The target, a bacterial 5'-deoxynucleotidase: MNVTDLKKILKVFLTLQWAKELPRQGFIALGFKRNEADSVAAHSFVTALLAYFLAKQLQKEEIKIDAEKVLKMGLVHDIGETIVGDVGTFVKGMAGGVFKNIEEEGVKALVEGLDSKKEIIDLVEEYNERKSLEARLVKAADNLDALAQAKGVPGAQDALKYFKRVYHITKFDWHKKAVDMILSGEVEPARSWQKEDYVRH

The starting design, a 66-residue minibinder: MDVVEYVTFSATIYAKIIEKLAPKMSEKEKEIALALYPYFLYNAMKLLRWVLRRERRRGGRGGRRR

The site is mostly helical. Target residues W18 to Q25 form one part, a hydrophobic stretch around I83, V84 and V87 another, and V91 to E105 a third. The binder lays two helices across them. Every structure here, and every verdict on binding, is computed rather than measured.

## Mutant 1: L21W and Y39I

The swaps are L to W at position 21, which touches target N101, I102 and E105, and Y to I at position 39, which touches target V87 and V91. Predicted affinity falls relative to the starting design, which remains the current lead. No reliable pose emerges, and either swap could be responsible.

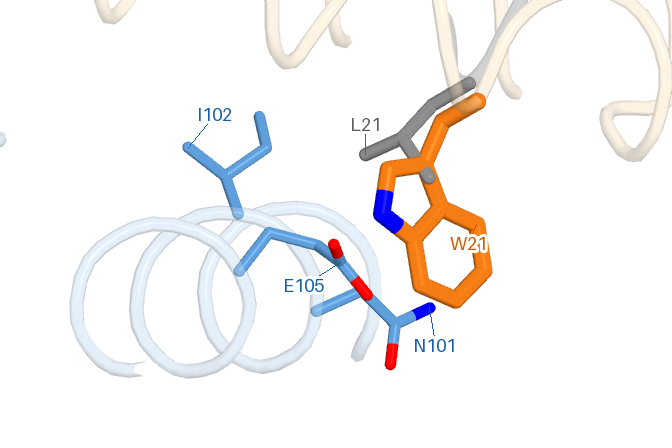
L21W beside target N101, I102 and E105, with the old side chain gray, the new one orange and target residues blue. Only one of the repeated predictions is pictured each time, with dashes for its possible hydrogen bonds; a bond that most other predictions lack is treated as absent in the text.

## Mutant 2: K46A

K to A at position 46 trims a helix 2 residue with no consistent target contact. This binder is predicted to engage as tightly as the current lead and is not kept. A46 grazes target P23 and Q25, while binder L47 gains target E21 and L22, apparently to little effect.

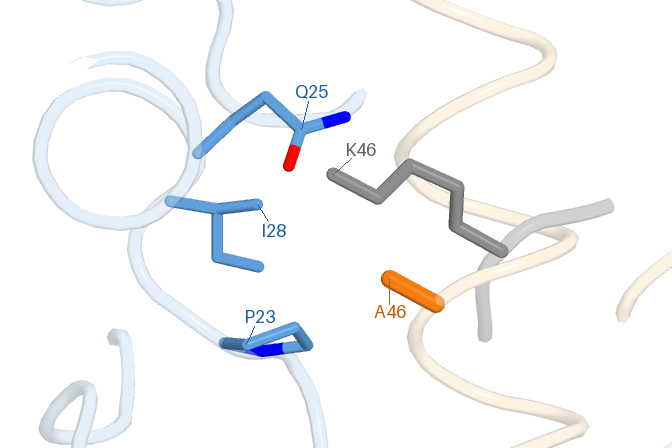
K46A near target P23, Q25 and I28.

## Mutant 3: V3F and F40R

V to F at position 3, against target W18, comes with F to R at position 40, against target V84, V87 and F99. After both swaps, the binder is expected to bind about as before, so the lead stays. The pose is too uncertain to explain this tolerance.

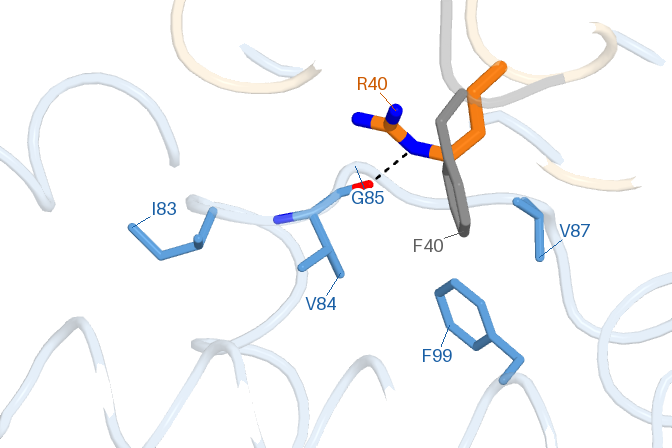
F40R near target V84, V87 and F99.

## Mutant 4: I18F and F40I

I to F at position 18 alters a contact with target I102, and F to I at position 40 removes the ring facing target V84, V87 and F99. With these swaps, the current lead would be roughly matched in predicted binding, and it stays. F18 has no stable target partner and I40 keeps only V87, suggesting some slack at both positions.

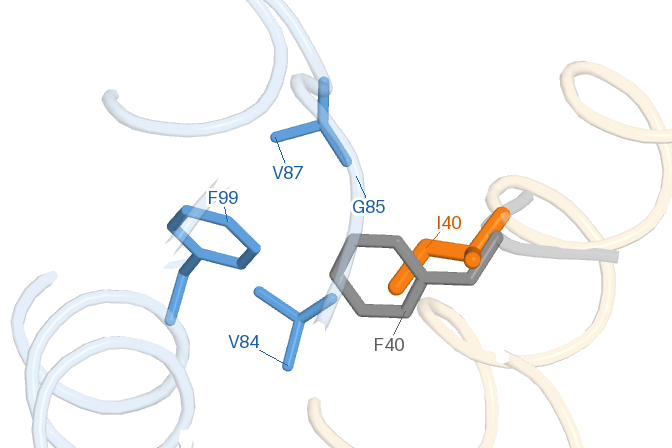
F40I near target V84, V87 and F99.

## Mutant 5: Y14F and L36F

Y to F at position 14, on target I102, accompanies L to F at position 36, on target A95 and F99. Computed affinity is level with the current lead, and neither swap is kept. F14 adds target V84 as binder F40 loses it, and F36 trades A95 for V87, so packing seems merely redistributed.

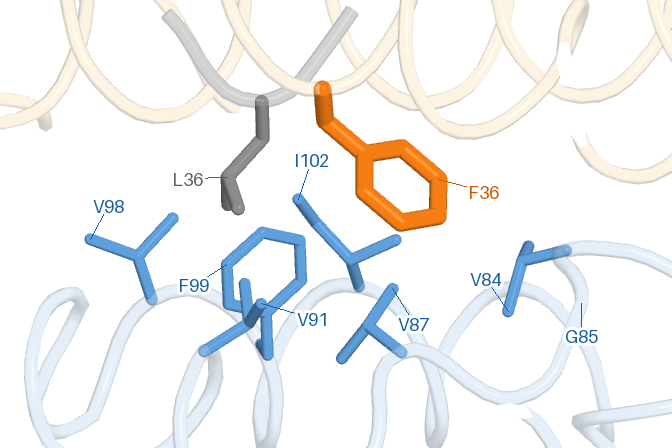
L36F among target V84, V87 and F99.

## Mutant 6: I13N

I to N at position 13 puts a polar group where helix 1 meets target I83. The binder bearing it is modelled to hold about as tightly as the current lead, which stays. N13 still touches I83. Binder Y6 gains a hydrogen bond to the target E81 backbone while binder S10 loses its bond to I83, perhaps an even trade.

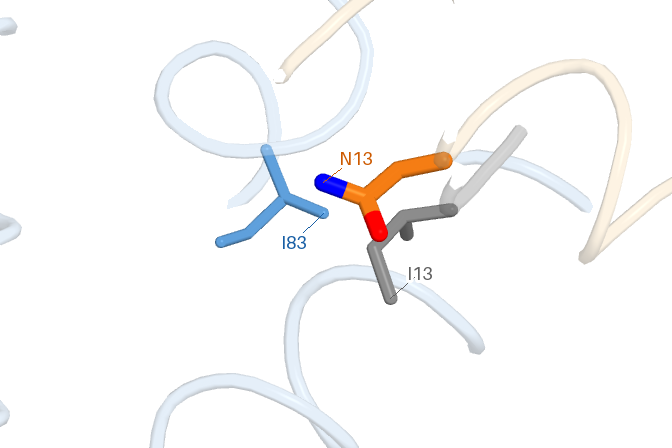
I13N beside target I83.

## Mutant 7: A33D

A to D at position 33 changes a helix 2 residue that only brushes target V98 and I102. Afterward, the binder is expected to bind more loosely, and the swap is dropped. There is no dependable pose, but a charge may be costly to bury beside these hydrophobic residues.

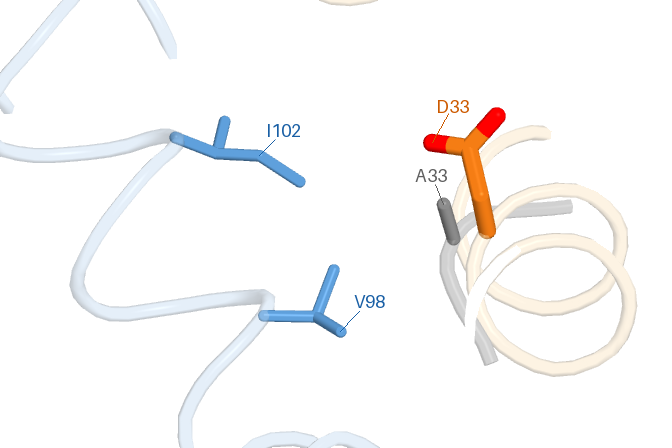
A33D near target V98 and I102.

## Mutant 8: S10Y

S to Y at position 10 replaces a serine hydrogen-bonded to the target I83 backbone. If adopted, it would only match the current lead in predicted binding, so it is set aside. Y10 and binder F9 both leave I83 for target W18, and helix 2 adds contacts with target L22 and Q25. Gains and losses plausibly cancel.

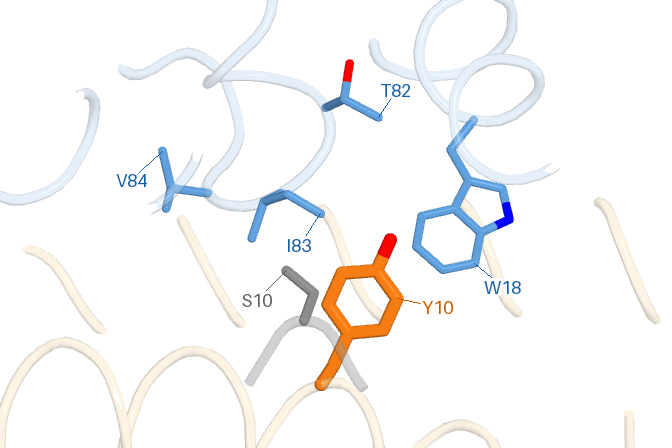
S10Y near target W18, T82, I83 and V84.

## Mutant 9: W50R

W to R at position 50 replaces a helix 2 ring with no lasting hold on the target. Predicted affinity rises, and this becomes the current lead. R50 hydrogen-bonds to the target E21 backbone, while binder Y42 and L47 reach target Q25 and E21, respectively. A flexible hydrogen-bond donor may help seat this end of the helix.

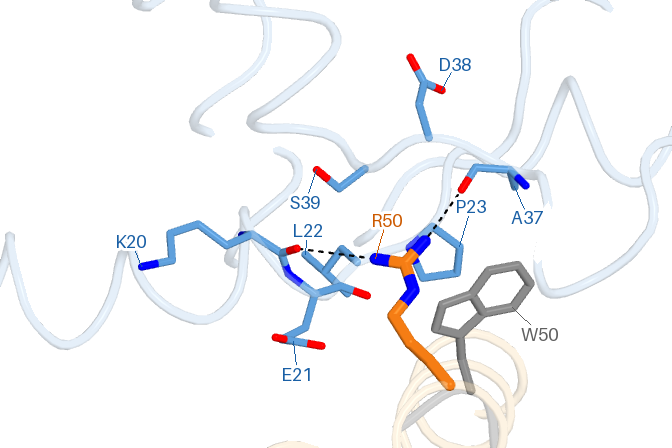
W50R near target E21, L22 and P23, with the old binder laid onto the new pose.

## Mutant 10: K46A

K to A at position 46 returns, with the lysine now resting on target P23. This binder is predicted to engage as tightly as the current lead and is not kept. A46 retains P23, so the long side chain seems dispensable. New contacts elsewhere, with target I28, R34 and G85, bring no evident benefit.

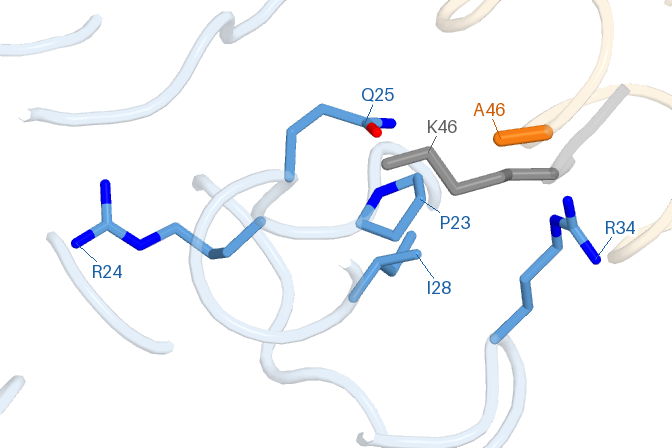
K46A near target P23, I28 and R34.

## Mutant 11: F40Y

F to Y at position 40 adds a hydroxyl to the ring touching target V84. After this swap, binding is expected to loosen, so the lead stands. No trustworthy pose shows why. Polarity alone is a doubtful explanation, since arginine is tolerated here in mutant 3, albeit in a different background.

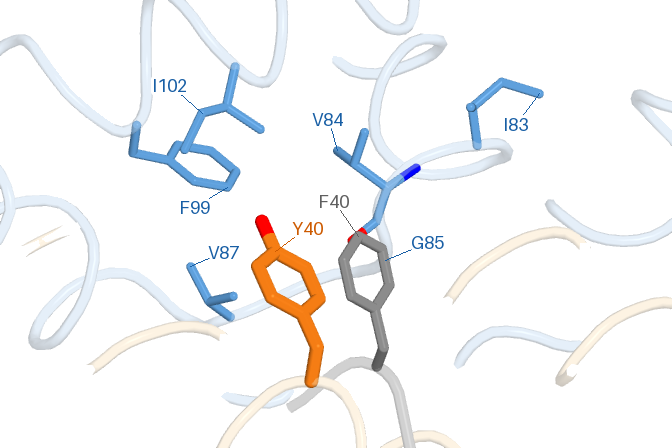
F40Y near target V84, V87 and F99.

## Mutant 12: I18K and K46A

I to K at position 18, on target I102, joins K to A at position 46, on target P23. If both go ahead, the current lead is predicted to remain the better binder, so they are dropped. The pose is unresolved, but K46A alone is neutral, which implicates K18, perhaps because its charge faces a hydrophobic surface.

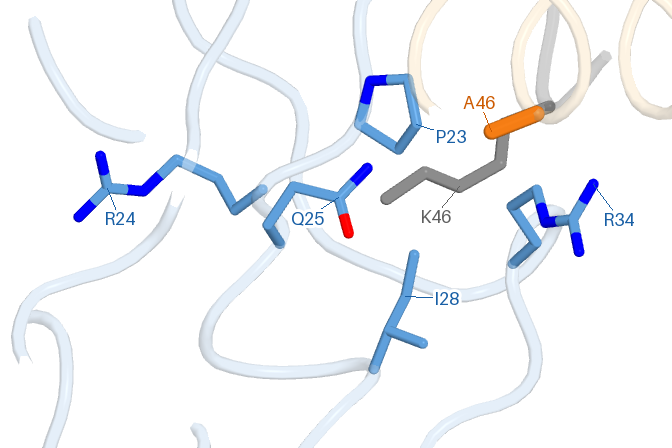
K46A near target P23, R24 and Q25.

## Mutant 13: E29M

E to M at position 29 removes a charge from helix 2 where it lies against target V98. Computed affinity drops below that of the current lead, which stays. Methionine might seem a natural partner for valine, and without a credible pose the loss goes unexplained.

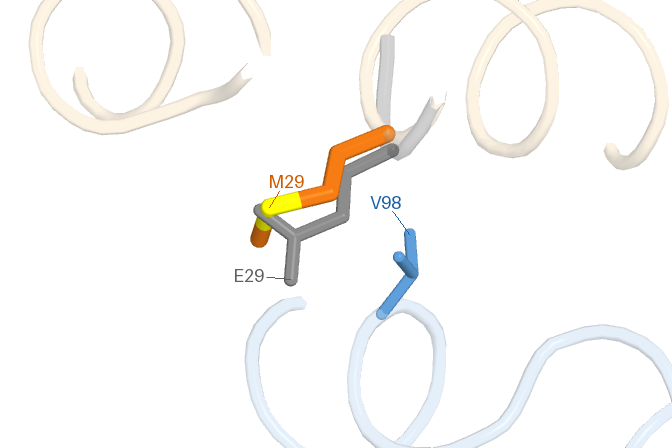
E29M beside target V98.

## Mutant 14: L47K

L to K at position 47 changes a residue touching target W18, E21 and L22. This binder is predicted to engage more tightly than the current lead and replaces it. K47 lies against target E21 and P23, where its charge may suit the glutamate, though no salt bridge appears. Shifts elsewhere may also matter: the backbones of binder M1 and F40 gain hydrogen bonds to target W18 and Q25, while R50 loses its bond.

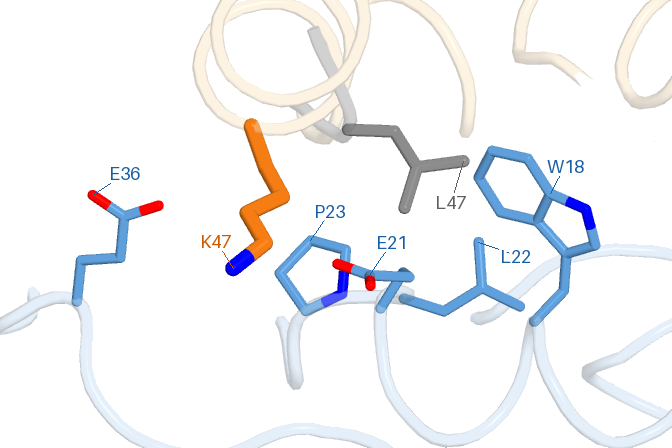
L47K among target W18, E21, L22 and P23.

## Mutant 15: A44R and K47F

A to R at position 44, on target P23, comes with K to F at position 47, on target E21 and P23. After these swaps, the binder is expected to bind far more tightly, and it becomes the current lead. R44 hydrogen-bonds to the backbone of target E81 and T82, while F47 covers target W18, E21, L22 and P23. Together they probably tie helix 2 to two parts of the site, though neither can be credited separately.

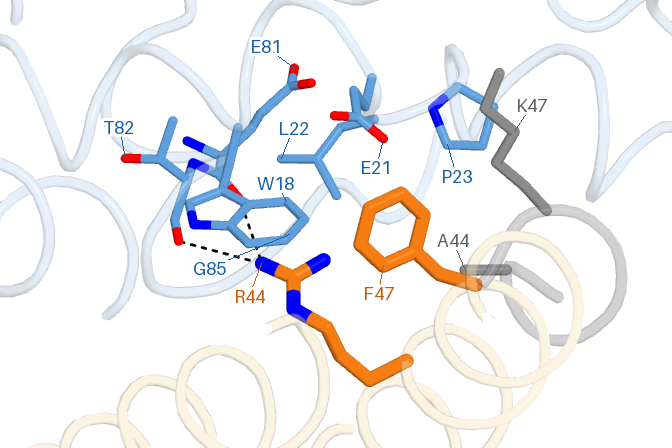
K47F and A44R with target W18, E21, L22, P23, E81 and T82.

## Mutant 16: V3I and M25Y

V to I at position 3, on target W18, is paired with M to Y at position 25, a loop residue skimming target V98. If they go ahead, the current lead is predicted to be the better binder by far, so neither is kept. I3 retains W18, and Y25 meets V98 and hydrogen-bonds to target N101. These contacts do not explain the loss.

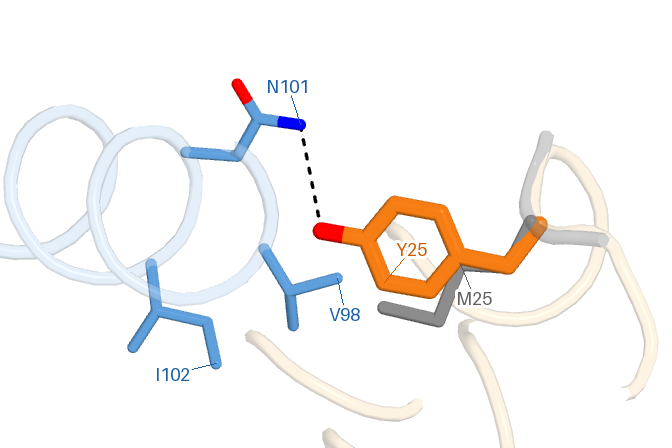
M25Y near target V98, N101 and I102.

## The final design

The best design overall is mutant 15, which carries A44R, L47F and W50R and is predicted to bind far better than the start.

Its sequence: MDVVEYVTFSATIYAKIIEKLAPKMSEKEKEIALALYPYFLYNRMKFLRRVLRRERRRGGRGGRRR

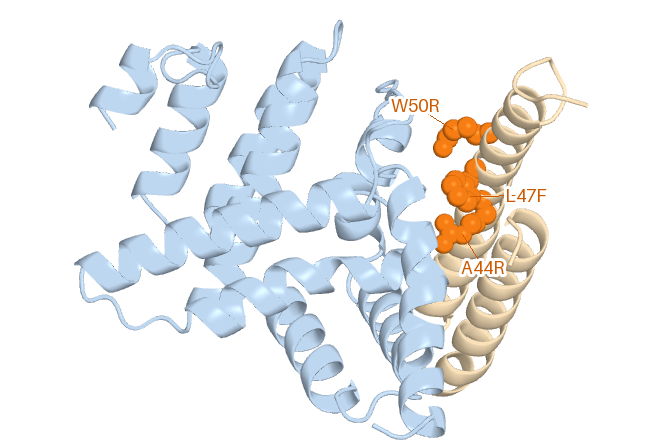
The whole final complex, with the target pale blue, the binder pale orange and side chains that differ from the start as orange spheres.

The predictions favor a hydrophobic face with a few polar anchors. On helix 1, V3 and Y6 cover target W18, F9 and I13 meet target I83, and Y14, I17 and L21 surround target I102. On helix 2, I32, L36, Y39 and F40 cover the target's nonpolar residues from V84 to F99. Binder K20 and R54 form salt bridges with target E105 and E21, and binder N43 hydrogen-bonds to target Q25.

The predicted gains all arise late in helix 2. They favor arginine at 44, reaching target backbone, together with an aromatic ring at 47, and arginine over tryptophan at 50, although R50 has no steady contact in the final model. Binder positions 10, 13 and 46 tolerate the swaps tried. The predictions argue against aspartate at 33, methionine at 29, tyrosine at 40 and probably lysine at 18, as well as the pairs L21W with Y39I and V3I with M25Y.